# Fitting a helical minibinder to an acidic face of archease

This site on Bradyrhizobium archease poses a mixed chemical problem. Acidic side chains lie among exposed hydrophobic groups, beside a strand with backbone available for hydrogen bonding. A binder has to cover the greasy parts without stranding the charges. Every structure and outcome below was calculated, and none was measured.

Target sequence: MRAPPAARGAGFAGFEILEHPADAKLRARGATLEELFAHAAEGLMSYLFGGATPQAQPGQTETIRIDAPDLEALLVDWLSELLYRATAEHRAYVDFRIIEICEHKLIASARTVSSEAIDDIKAITHHELSIRRQNGGWEASIVFDI

Starting binder, 92 residues: VIEEIRAELKEIEKAYVRYMNYMQQYIEYMEEKLRELAAADAAGDHSPDDSDDISEFAAYYKQQLEKYKERLEKFKKKRKALKAALRAAERQ

Computed backbone of the complex, before any changes:
Amino acid sequence: MRAPPAARGAGFAGFEILEHPADAKLRARGATLEELFAHAAEGLMSYLFGGATPQAQPGQTETIRIDAPDLEALLVDWLSELLYRATAEHRAYVDFRIIEICEHKLIASARTVSSEAIDDIKAITHHELSIRRQNGGWEASIVFDI
Amino acid sequence: VIEEIRAELKEIEKAYVRYMNYMQQYIEYMEEKLRELAAADAAGDHSPDDSDDISEFAAYYKQQLEKYKERLEKFKKKRKALKAALRAAERQ
Repeated sequence: MRAPPAARGAGFAGFEILEHPADAKLRARGATLEELFAHAAEGLMSYLFGGATPQAQPGQTETIRIDAPDLEALLVDWLSELLYRATAEHRAYVDFRIIEICEHKLIASARTVSSEAIDDIKAITHHELSIRRQNGGWEASIVFDI
Repeated sequence: VIEEIRAELKEIEKAYVRYMNYMQQYIEYMEEKLRELAAADAAGDHSPDDSDDISEFAAYYKQQLEKYKERLEKFKKKRKALKAALRAAERQ
């Protein structure tokens, strides 16, 4: 039979936060790697601010560069850097745009917003991490240790 | 007034502990990856070209370890300052 109507009707809008015992799980999708990584970042920001969208100020665009030895490390390092900035430096981001991505490098732009994180993420982990091709697109799952 | 300062300092201490735990877990992950690369090399399970890839991974993880150790030191300094401020507030 079909998946539950609520799950299909809720609209999988590029990411979702899944309930997990003692942890939180992000699942993100994109037609391209660029979209996948942007949606993963949007999911992290959404989680940190309780589902609210932080306000952005015009003209506060930053470029973020991540180098990593493989795609999985790239995703963890991408989200870990964003987590650090949001929680340690009180800088959230909106309007993610991935300028360049391959399995070893990410260059992104995003607009800063001053905000206070309201969540208790301890780490972005490699636990249950997966990044896979799915019907001409990409899907990733990653666990936040809370 | 003093209770308000205490509550604010408690929140800052909680945030510090959260950041320390995150950084320590990430450091442990990087050290584990270095151990895995070293074990694969010792097993002789690769070509000479794989030696260059192992060196790139090792250089990356060492660079990341240095970055996060510097960040952890910043948090240790902030924690020390917050504890001193709490003691001063409690004396008033």

The binder began with two helices against the target. Each mutant was made from the baseline, meaning the best design up to that point, and compared with it. Swaps always refer to binder residues.

## 1. A7->R and Y26->A

Both sat on the first helix, where A7 had no stable target contact and Y26 grazed the target's V76, D77 and S80. The mutant underperformed in silico and was dropped. It had no reliable pose. Removing the ring may have left a gap, but the swaps could not be separated.

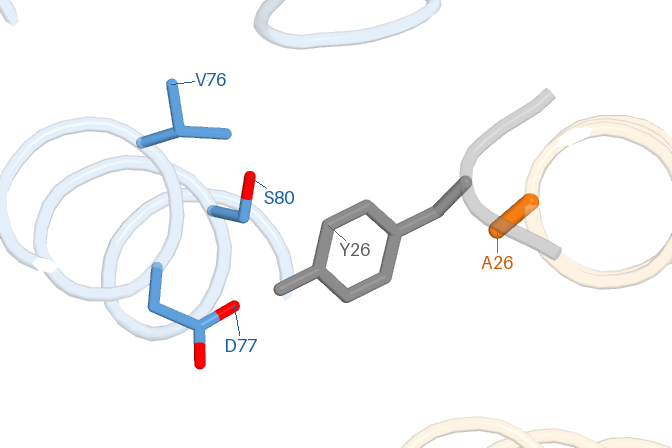
Y26->A near the target's V76, D77 and S80, with the old side chain gray, the new one orange and target residues blue. The close-ups each come from a single predicted structure, whose polar contacts are dashed; the text counts only contacts that most of the models share.

## 2. Y19->T

Y19, on the first helix, had no persistent partner on the target. Predicted binding was improved, and this mutant became the baseline. Threonine had no steady partner either, but the binder's R18 now packed against target L83, and its Q25 hydrogen-bonded to the backbone of target I124 and H126. Binder Q64 lost its bond to target D77. Shedding bulk perhaps let the helix settle better.

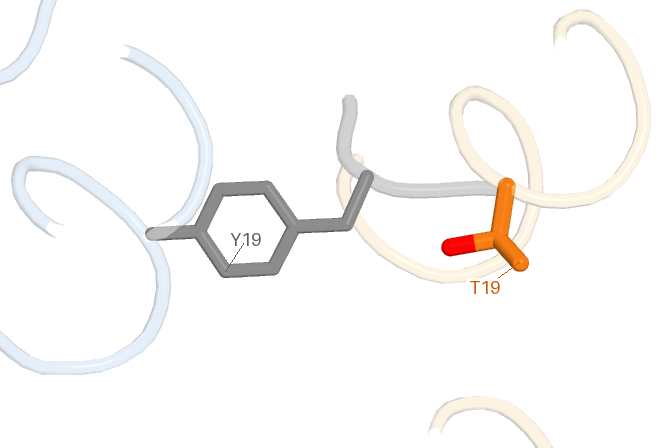
Y19->T, with the old binder overlaid on the new pose and no target residue near enough to draw.

## 3. K14->E and R71->M

K14, on the first helix, formed a salt bridge with target D120. R71, on the second, bridged to target E81 and lay against Y84. Predicted affinity fell sharply, so the baseline stayed. No dependable pose emerged. Glutamate would face a like charge and methionine cannot form a salt bridge, so either could have hurt.

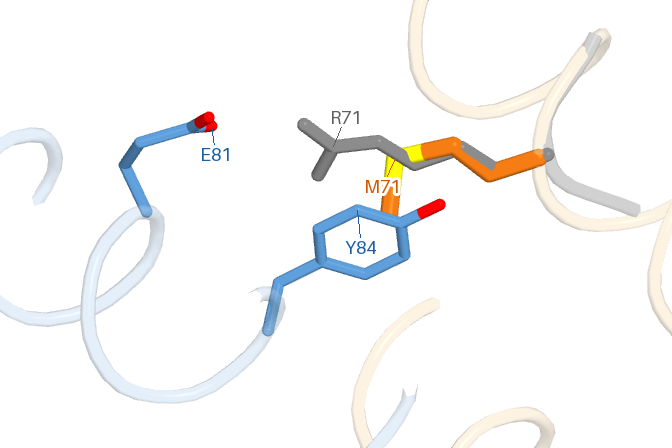
R71->M by the target's E81 and Y84, with the mutant overlaid on the earlier pose.

## 4. Q25->F and R71->Q

Q25 bonded to the backbone of target I124 and H126 and packed on T125, while R71 held target E81 and Y84. This mutant was predicted to bind far more weakly and was discarded. Its placement was uncertain. Phenylalanine cannot make those hydrogen bonds and glutamine lacks arginine's charge, so both helices probably lost polar attachments.

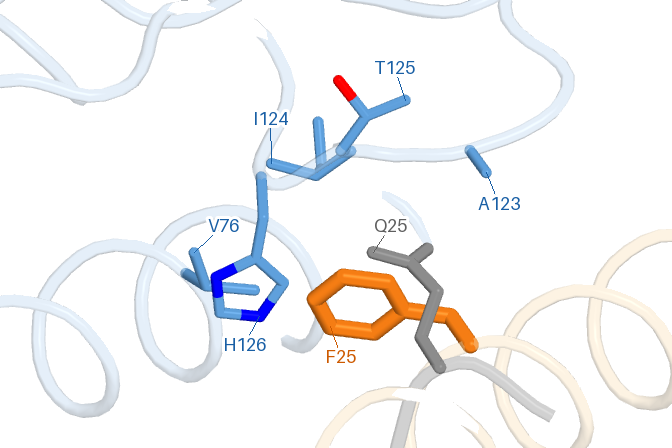
Q25->F among the target's V76, A123, I124, T125 and H126.

## 5. Y22->A and Y60->S

Y22 rested on target S80 and A123. Y60, on the second helix, covered target A68 and P69 and hydrogen-bonded to D77. Predicted binding was essentially unchanged, and the baseline was retained. Alanine only brushed A123, while serine still touched P69, now joined by binder M30. Other contacts, including binder K33's bridge to target D70, disappeared. Apparently these two rings were dispensable as a pair.

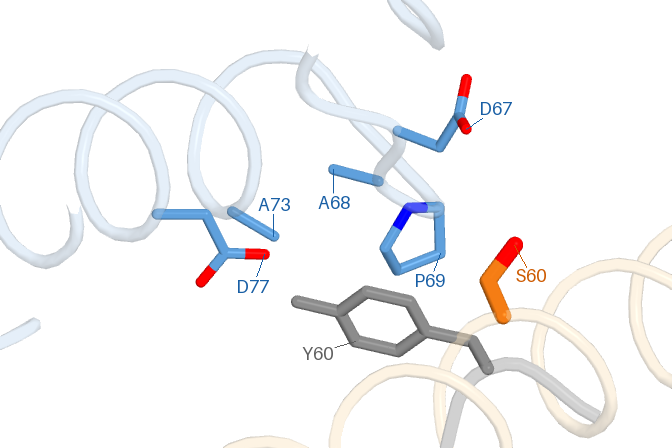
Y60->S near the target's A68, P69, A73 and D77.

## 6. R18->Q and K67->A

R18 packed on target L83 and hydrogen-bonded to T87 and the I121 backbone. K67, on the second helix, only just reached target E81. Predicted affinity was much lower, and neither swap was kept. The mutant had no trustworthy pose. Losing two positive charges against an acidic surface was a plausible cause.

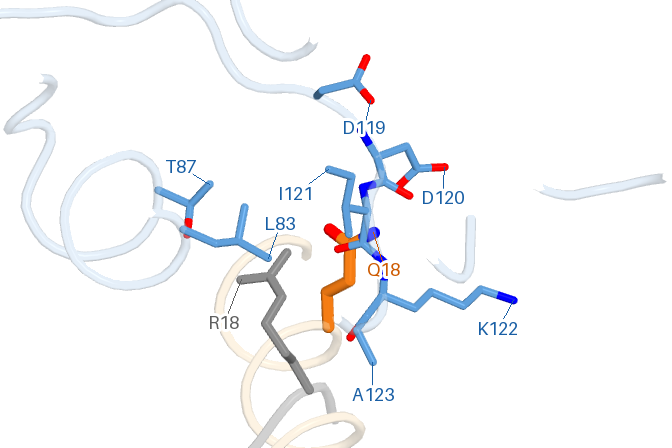
R18->Q near the target's L83, T87 and I121, with the mutant overlaid on the earlier pose.

## 7. Y26->R and Q64->Y

Y26 packed against and hydrogen-bonded to target D77, which Q64 grazed from the other helix. Predicted affinity stayed about level, leaving the baseline in place. Arginine formed a salt bridge with D77 and the new tyrosine leaned on it, while binder Q25 lost its bond to the target's I124 backbone. One way of satisfying the aspartate seemed to have replaced another.

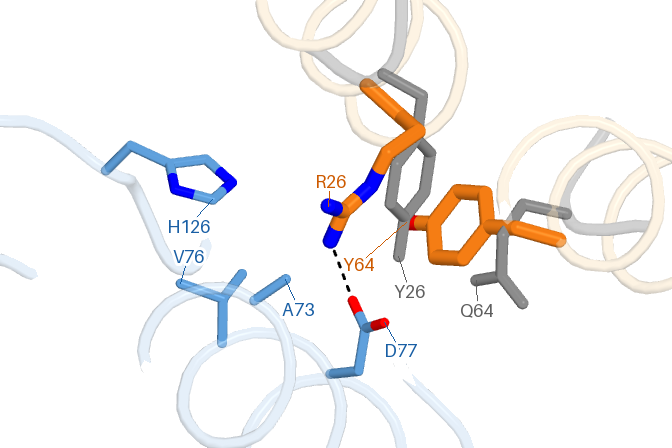
Y26->R and Q64->Y near the target's A73, V76, D77 and H126.

## 8. R71->Y and K74->N

R71 paired with target E81 and packed on Y84, and nearby K74 paired with target E89. The mutant underperformed heavily in silico and was set aside. It could not be placed with confidence. Tyrosine might stack on Y84, but neither replacement could supply a positive charge for the glutamates.

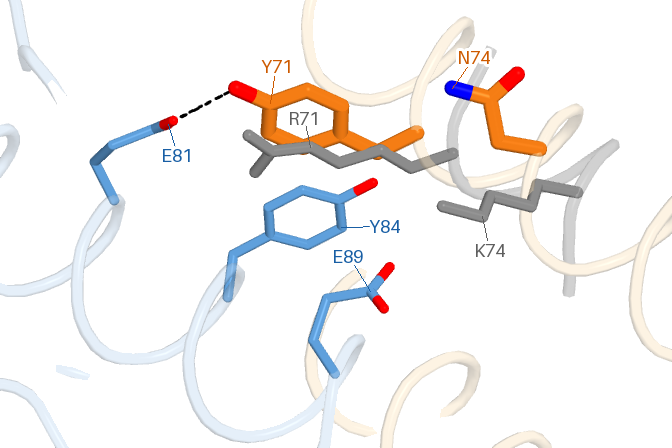
R71->Y and K74->N by the target's E81, Y84 and E89.

## 9. K14->H and R71->S

K14 bridged to target D120, and R71 engaged target E81 and Y84. Predicted binding was greatly reduced, so the baseline stood. Again no reliable pose was found. Histidine is mostly neutral, and serine is uncharged and short. Loss of R71 was the common thread in several large drops, though it always came with another swap.

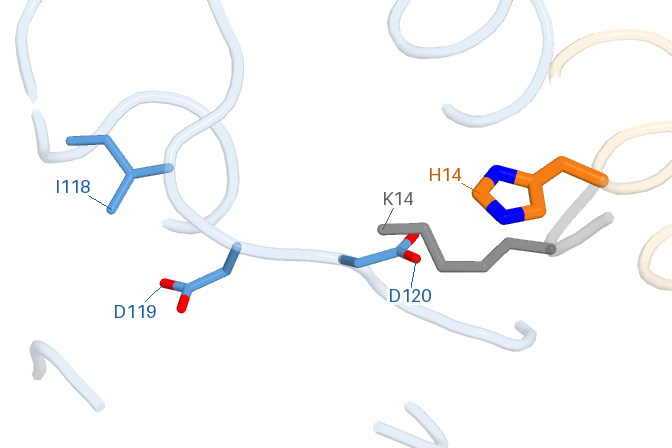
K14->H near the target's I118, D119 and D120.

## 10. A7->R and F57->Y

A7 had no lasting target contact, and F57, on the second helix, packed on the target's loop residue P69. The mutant outperformed the baseline in silico and replaced it. R7 found no steady partner, whereas Y57 packed on P69 and D70 and hydrogen-bonded to D70. The pose shifted, bringing binder Y22 onto target L83 and binder M23 onto target Y84. The added hydroxyl was an attractive explanation, but it was not tested alone.

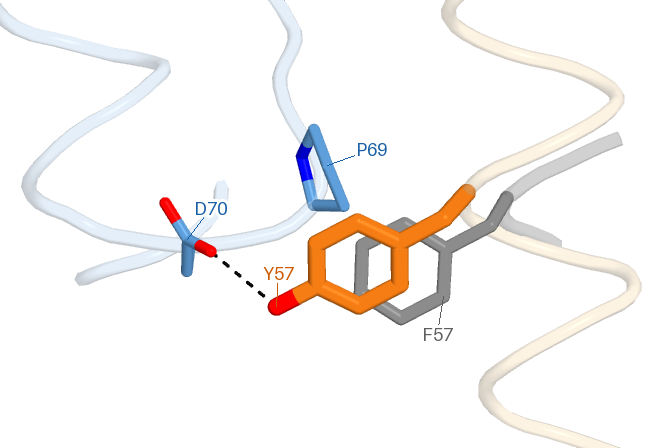
F57->Y by the target's P69 and D70.

## 11. R18->Q

In the shifted pose, R18 merely skimmed target D119. Predicted affinity fell with this swap, and arginine stayed. Glutamine nevertheless hydrogen-bonded to target T87 and the I121 backbone and packed on K122, while binder M23 left target Y84. The richer local contacts did not explain the decline.

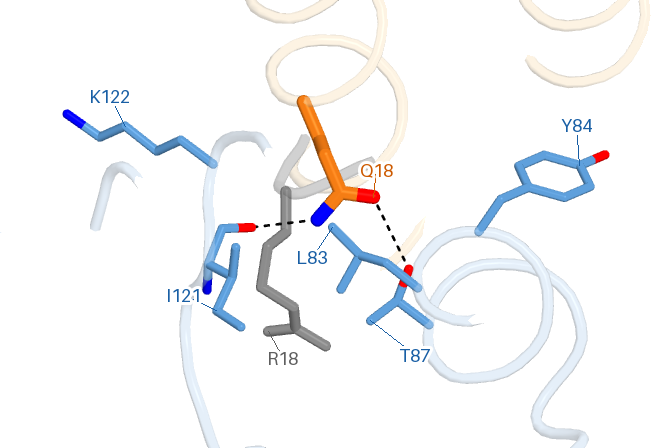
R18->Q near the target's T87, I121 and K122, with the old binder overlaid on the new pose.

## 12. T19->F

T19 had come to rest against target A88. The mutant was predicted to bind more weakly and was not kept. Phenylalanine packed on target Y84 instead, and binder M23 lost its contact there. Threonine had now beaten both tyrosine and phenylalanine, suggesting that a ring at this position interfered with the neighboring fit.

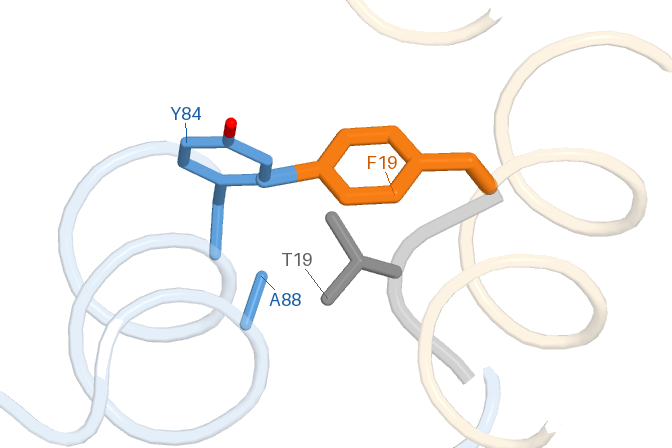
T19->F near the target's Y84 and A88, with the old binder overlaid on the new pose.

## 13. Q64->H

Q64 was hydrogen-bonded to target D77. Predicted binding was reduced, so glutamine remained. Histidine kept the bond, but the pose moved. Binder R18 gained contacts with target L83 and T87, while binder Y22, M23 and Y60 came off target L83, Y84 and A73, respectively. That rearranged packing may have been the cost.

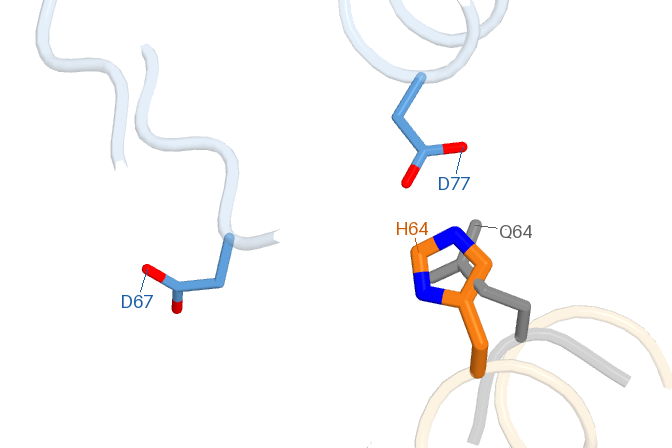
Q64->H near the target's D67 and D77.

## 14. Y57->S

Y57 covered target P69 and D70 and hydrogen-bonded to the latter. Predicted affinity was lower, and the tyrosine was retained. Serine hardly reached P69 and lost D70 altogether. A hydroxyl by itself was apparently insufficient without the ring to extend its reach and cover the proline.

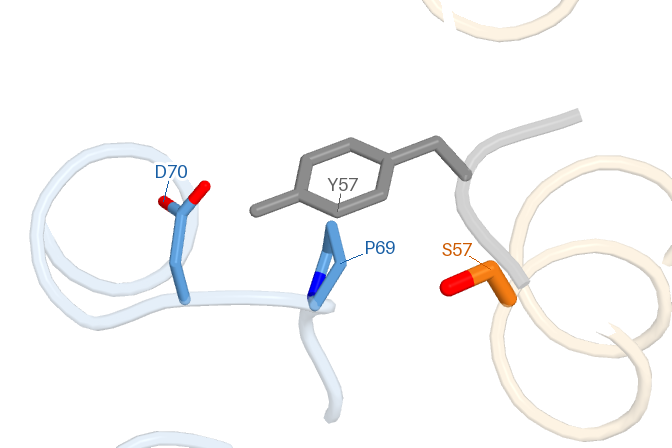
Y57->S by the target's P69 and D70.

## 15. E11->T and Y22->G

On the first helix, E11 had no regular target partner, and Y22 packed on target L83 and A123. Predicted affinity rose, making this the new baseline. Threonine lightly touched target T87 and H90, and glycine grazed A123. The pose shifted, and binder R18 packed on L83 and T87 and hydrogen-bonded to T87. Removing the ring may have made room, or removing a negative charge may have helped. Glycine usually destabilizes helices, so I would be cautious about generalizing.

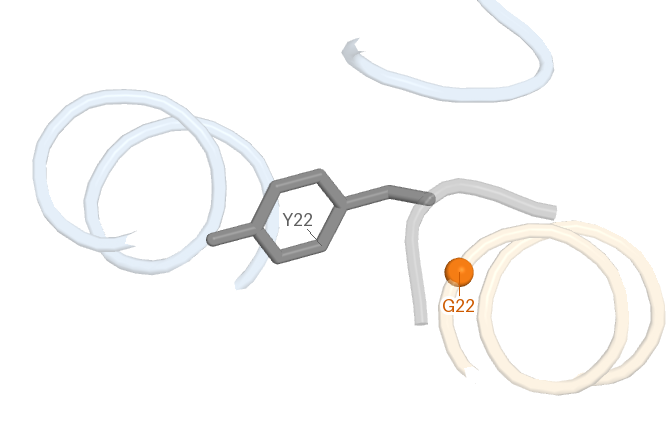
Y22->G, with the old binder overlaid on the new pose and no target residue near enough to draw.

## 16. R18->Q and Y60->S

R18 now packed on target L83 and T87, bonded to T87 and the I121 backbone, and formed a salt bridge with D119. Y60 lay over target A68, P69 and A73. The mutant was predicted to bind more tightly, and both swaps were carried forward. Glutamine preserved everything listed for arginine except the salt bridge. Serine kept P69, which binder M30 also reached. Since R18->Q alone had underperformed earlier, its effect probably depended on context, or Y60->S outweighed it.

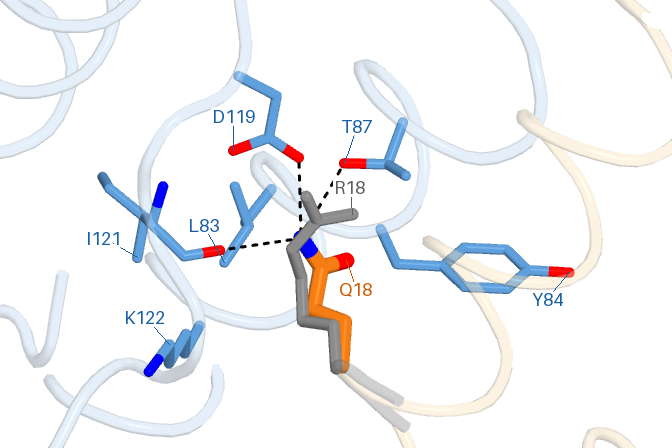
R18->Q among the target's L83, T87, D119 and I121.

## 17. D49->E and Y68->K

Neither of these second-helix residues touched the target consistently. The mutant underperformed in silico, and the baseline held. E49 still had no partner. K68 formed a salt bridge with target D77, but binder K67 lost its bridge to target E81. The exchange may have been unfavorable, or the tyrosine may have supported the binder's own fold.

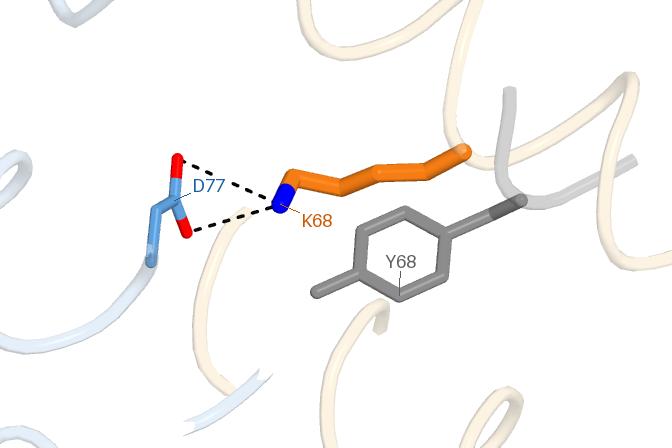
Y68->K beside the target's D77.

## 18. Q64->K and K74->N

Q64 made only glancing contact with target D77, and K74 no longer had a steady partner. Predicted binding was effectively unchanged, so neither swap was adopted. K64 bridged to D77, while N74 stayed clear of the target. As in mutant 7, a new salt bridge to this aspartate brought no evident net gain, possibly because desolvating the charges offset their attraction.

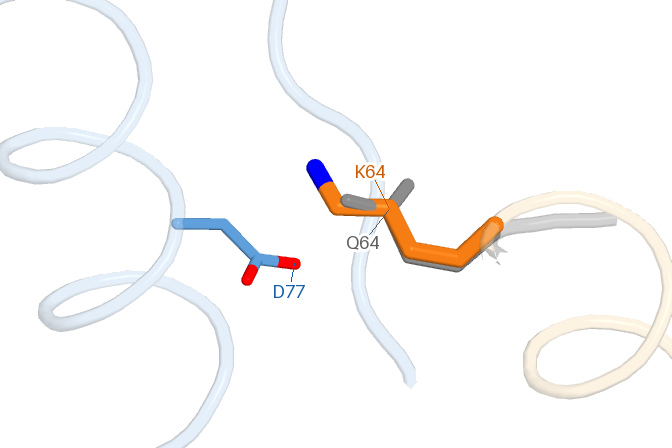
Q64->K beside the target's D77.

## 19. Y26->D and R71->Q

Y26 brushed target D77 and H126, and R71 still held target E81 and Y84. Predicted affinity dropped steeply, and the mutant was rejected. D26 hydrogen-bonded to H126 but placed a negative charge close to D77. Q71 kept the Y84 packing and lost the salt bridge. Repulsion and the missing ion pair could both have contributed.

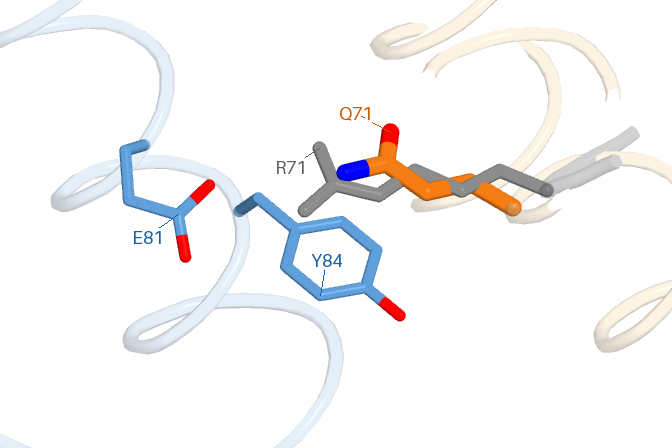
R71->Q by the target's E81 and Y84.

## The resulting design

Mutant 16 was the best overall, carrying A7->R, E11->T, R18->Q, Y19->T, Y22->G, F57->Y and Y60->S. Its predicted affinity was far higher than the starting binder's, and its interface was modelled with confidence.

Final sequence: VIEEIRRELKTIEKAYVQTMNGMQQYIEYMEEKLRELAAADAAGDHSPDDSDDISEYAASYKQQLEKYKERLEKFKKKRKALKAALRAAERQ

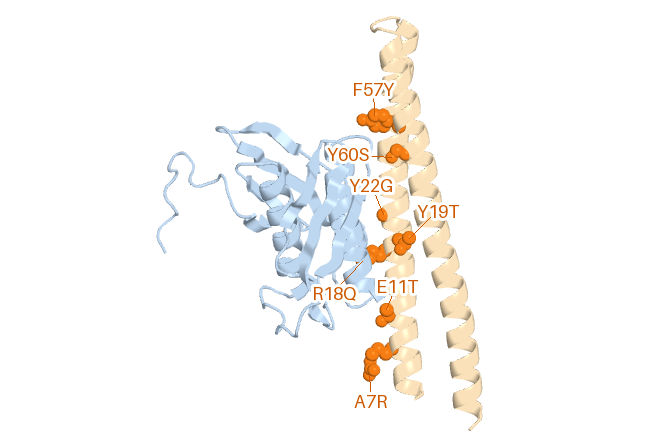
The final complex, with the target pale blue, the binder pale orange and side chains that differ from the start as orange spheres.

## What this target wants from a binder

The predictions favored arginine at binder position 71, pairing with target E81 and lying on Y84. Every mutant lacking it fared far worse, although none isolated its role. Binder K67 shared E81, and binder F75 covered target Y84 and A88. At the target's P69 and D70, the preferred residue was tyrosine at binder position 57, offering both a ring and a hydrogen bond, with binder M30, S60 and Y29 helping to cover that loop.

Along the first helix, the models favored a long polar side chain at position 18, reaching target L83, T87 and the I121 backbone. The choice between arginine and glutamine depended on the surrounding design. Binder N21 and Q25 lay against target K122 and T125. Small residues suited position 19 and, in paired swaps, positions 22 and 60.

The predictions argued against rings at 19, a short side chain at 57, histidine at 64 and, less directly, an acid beside target D77. Extra salt bridges to D77 gave no net computed benefit in the mutants that made them.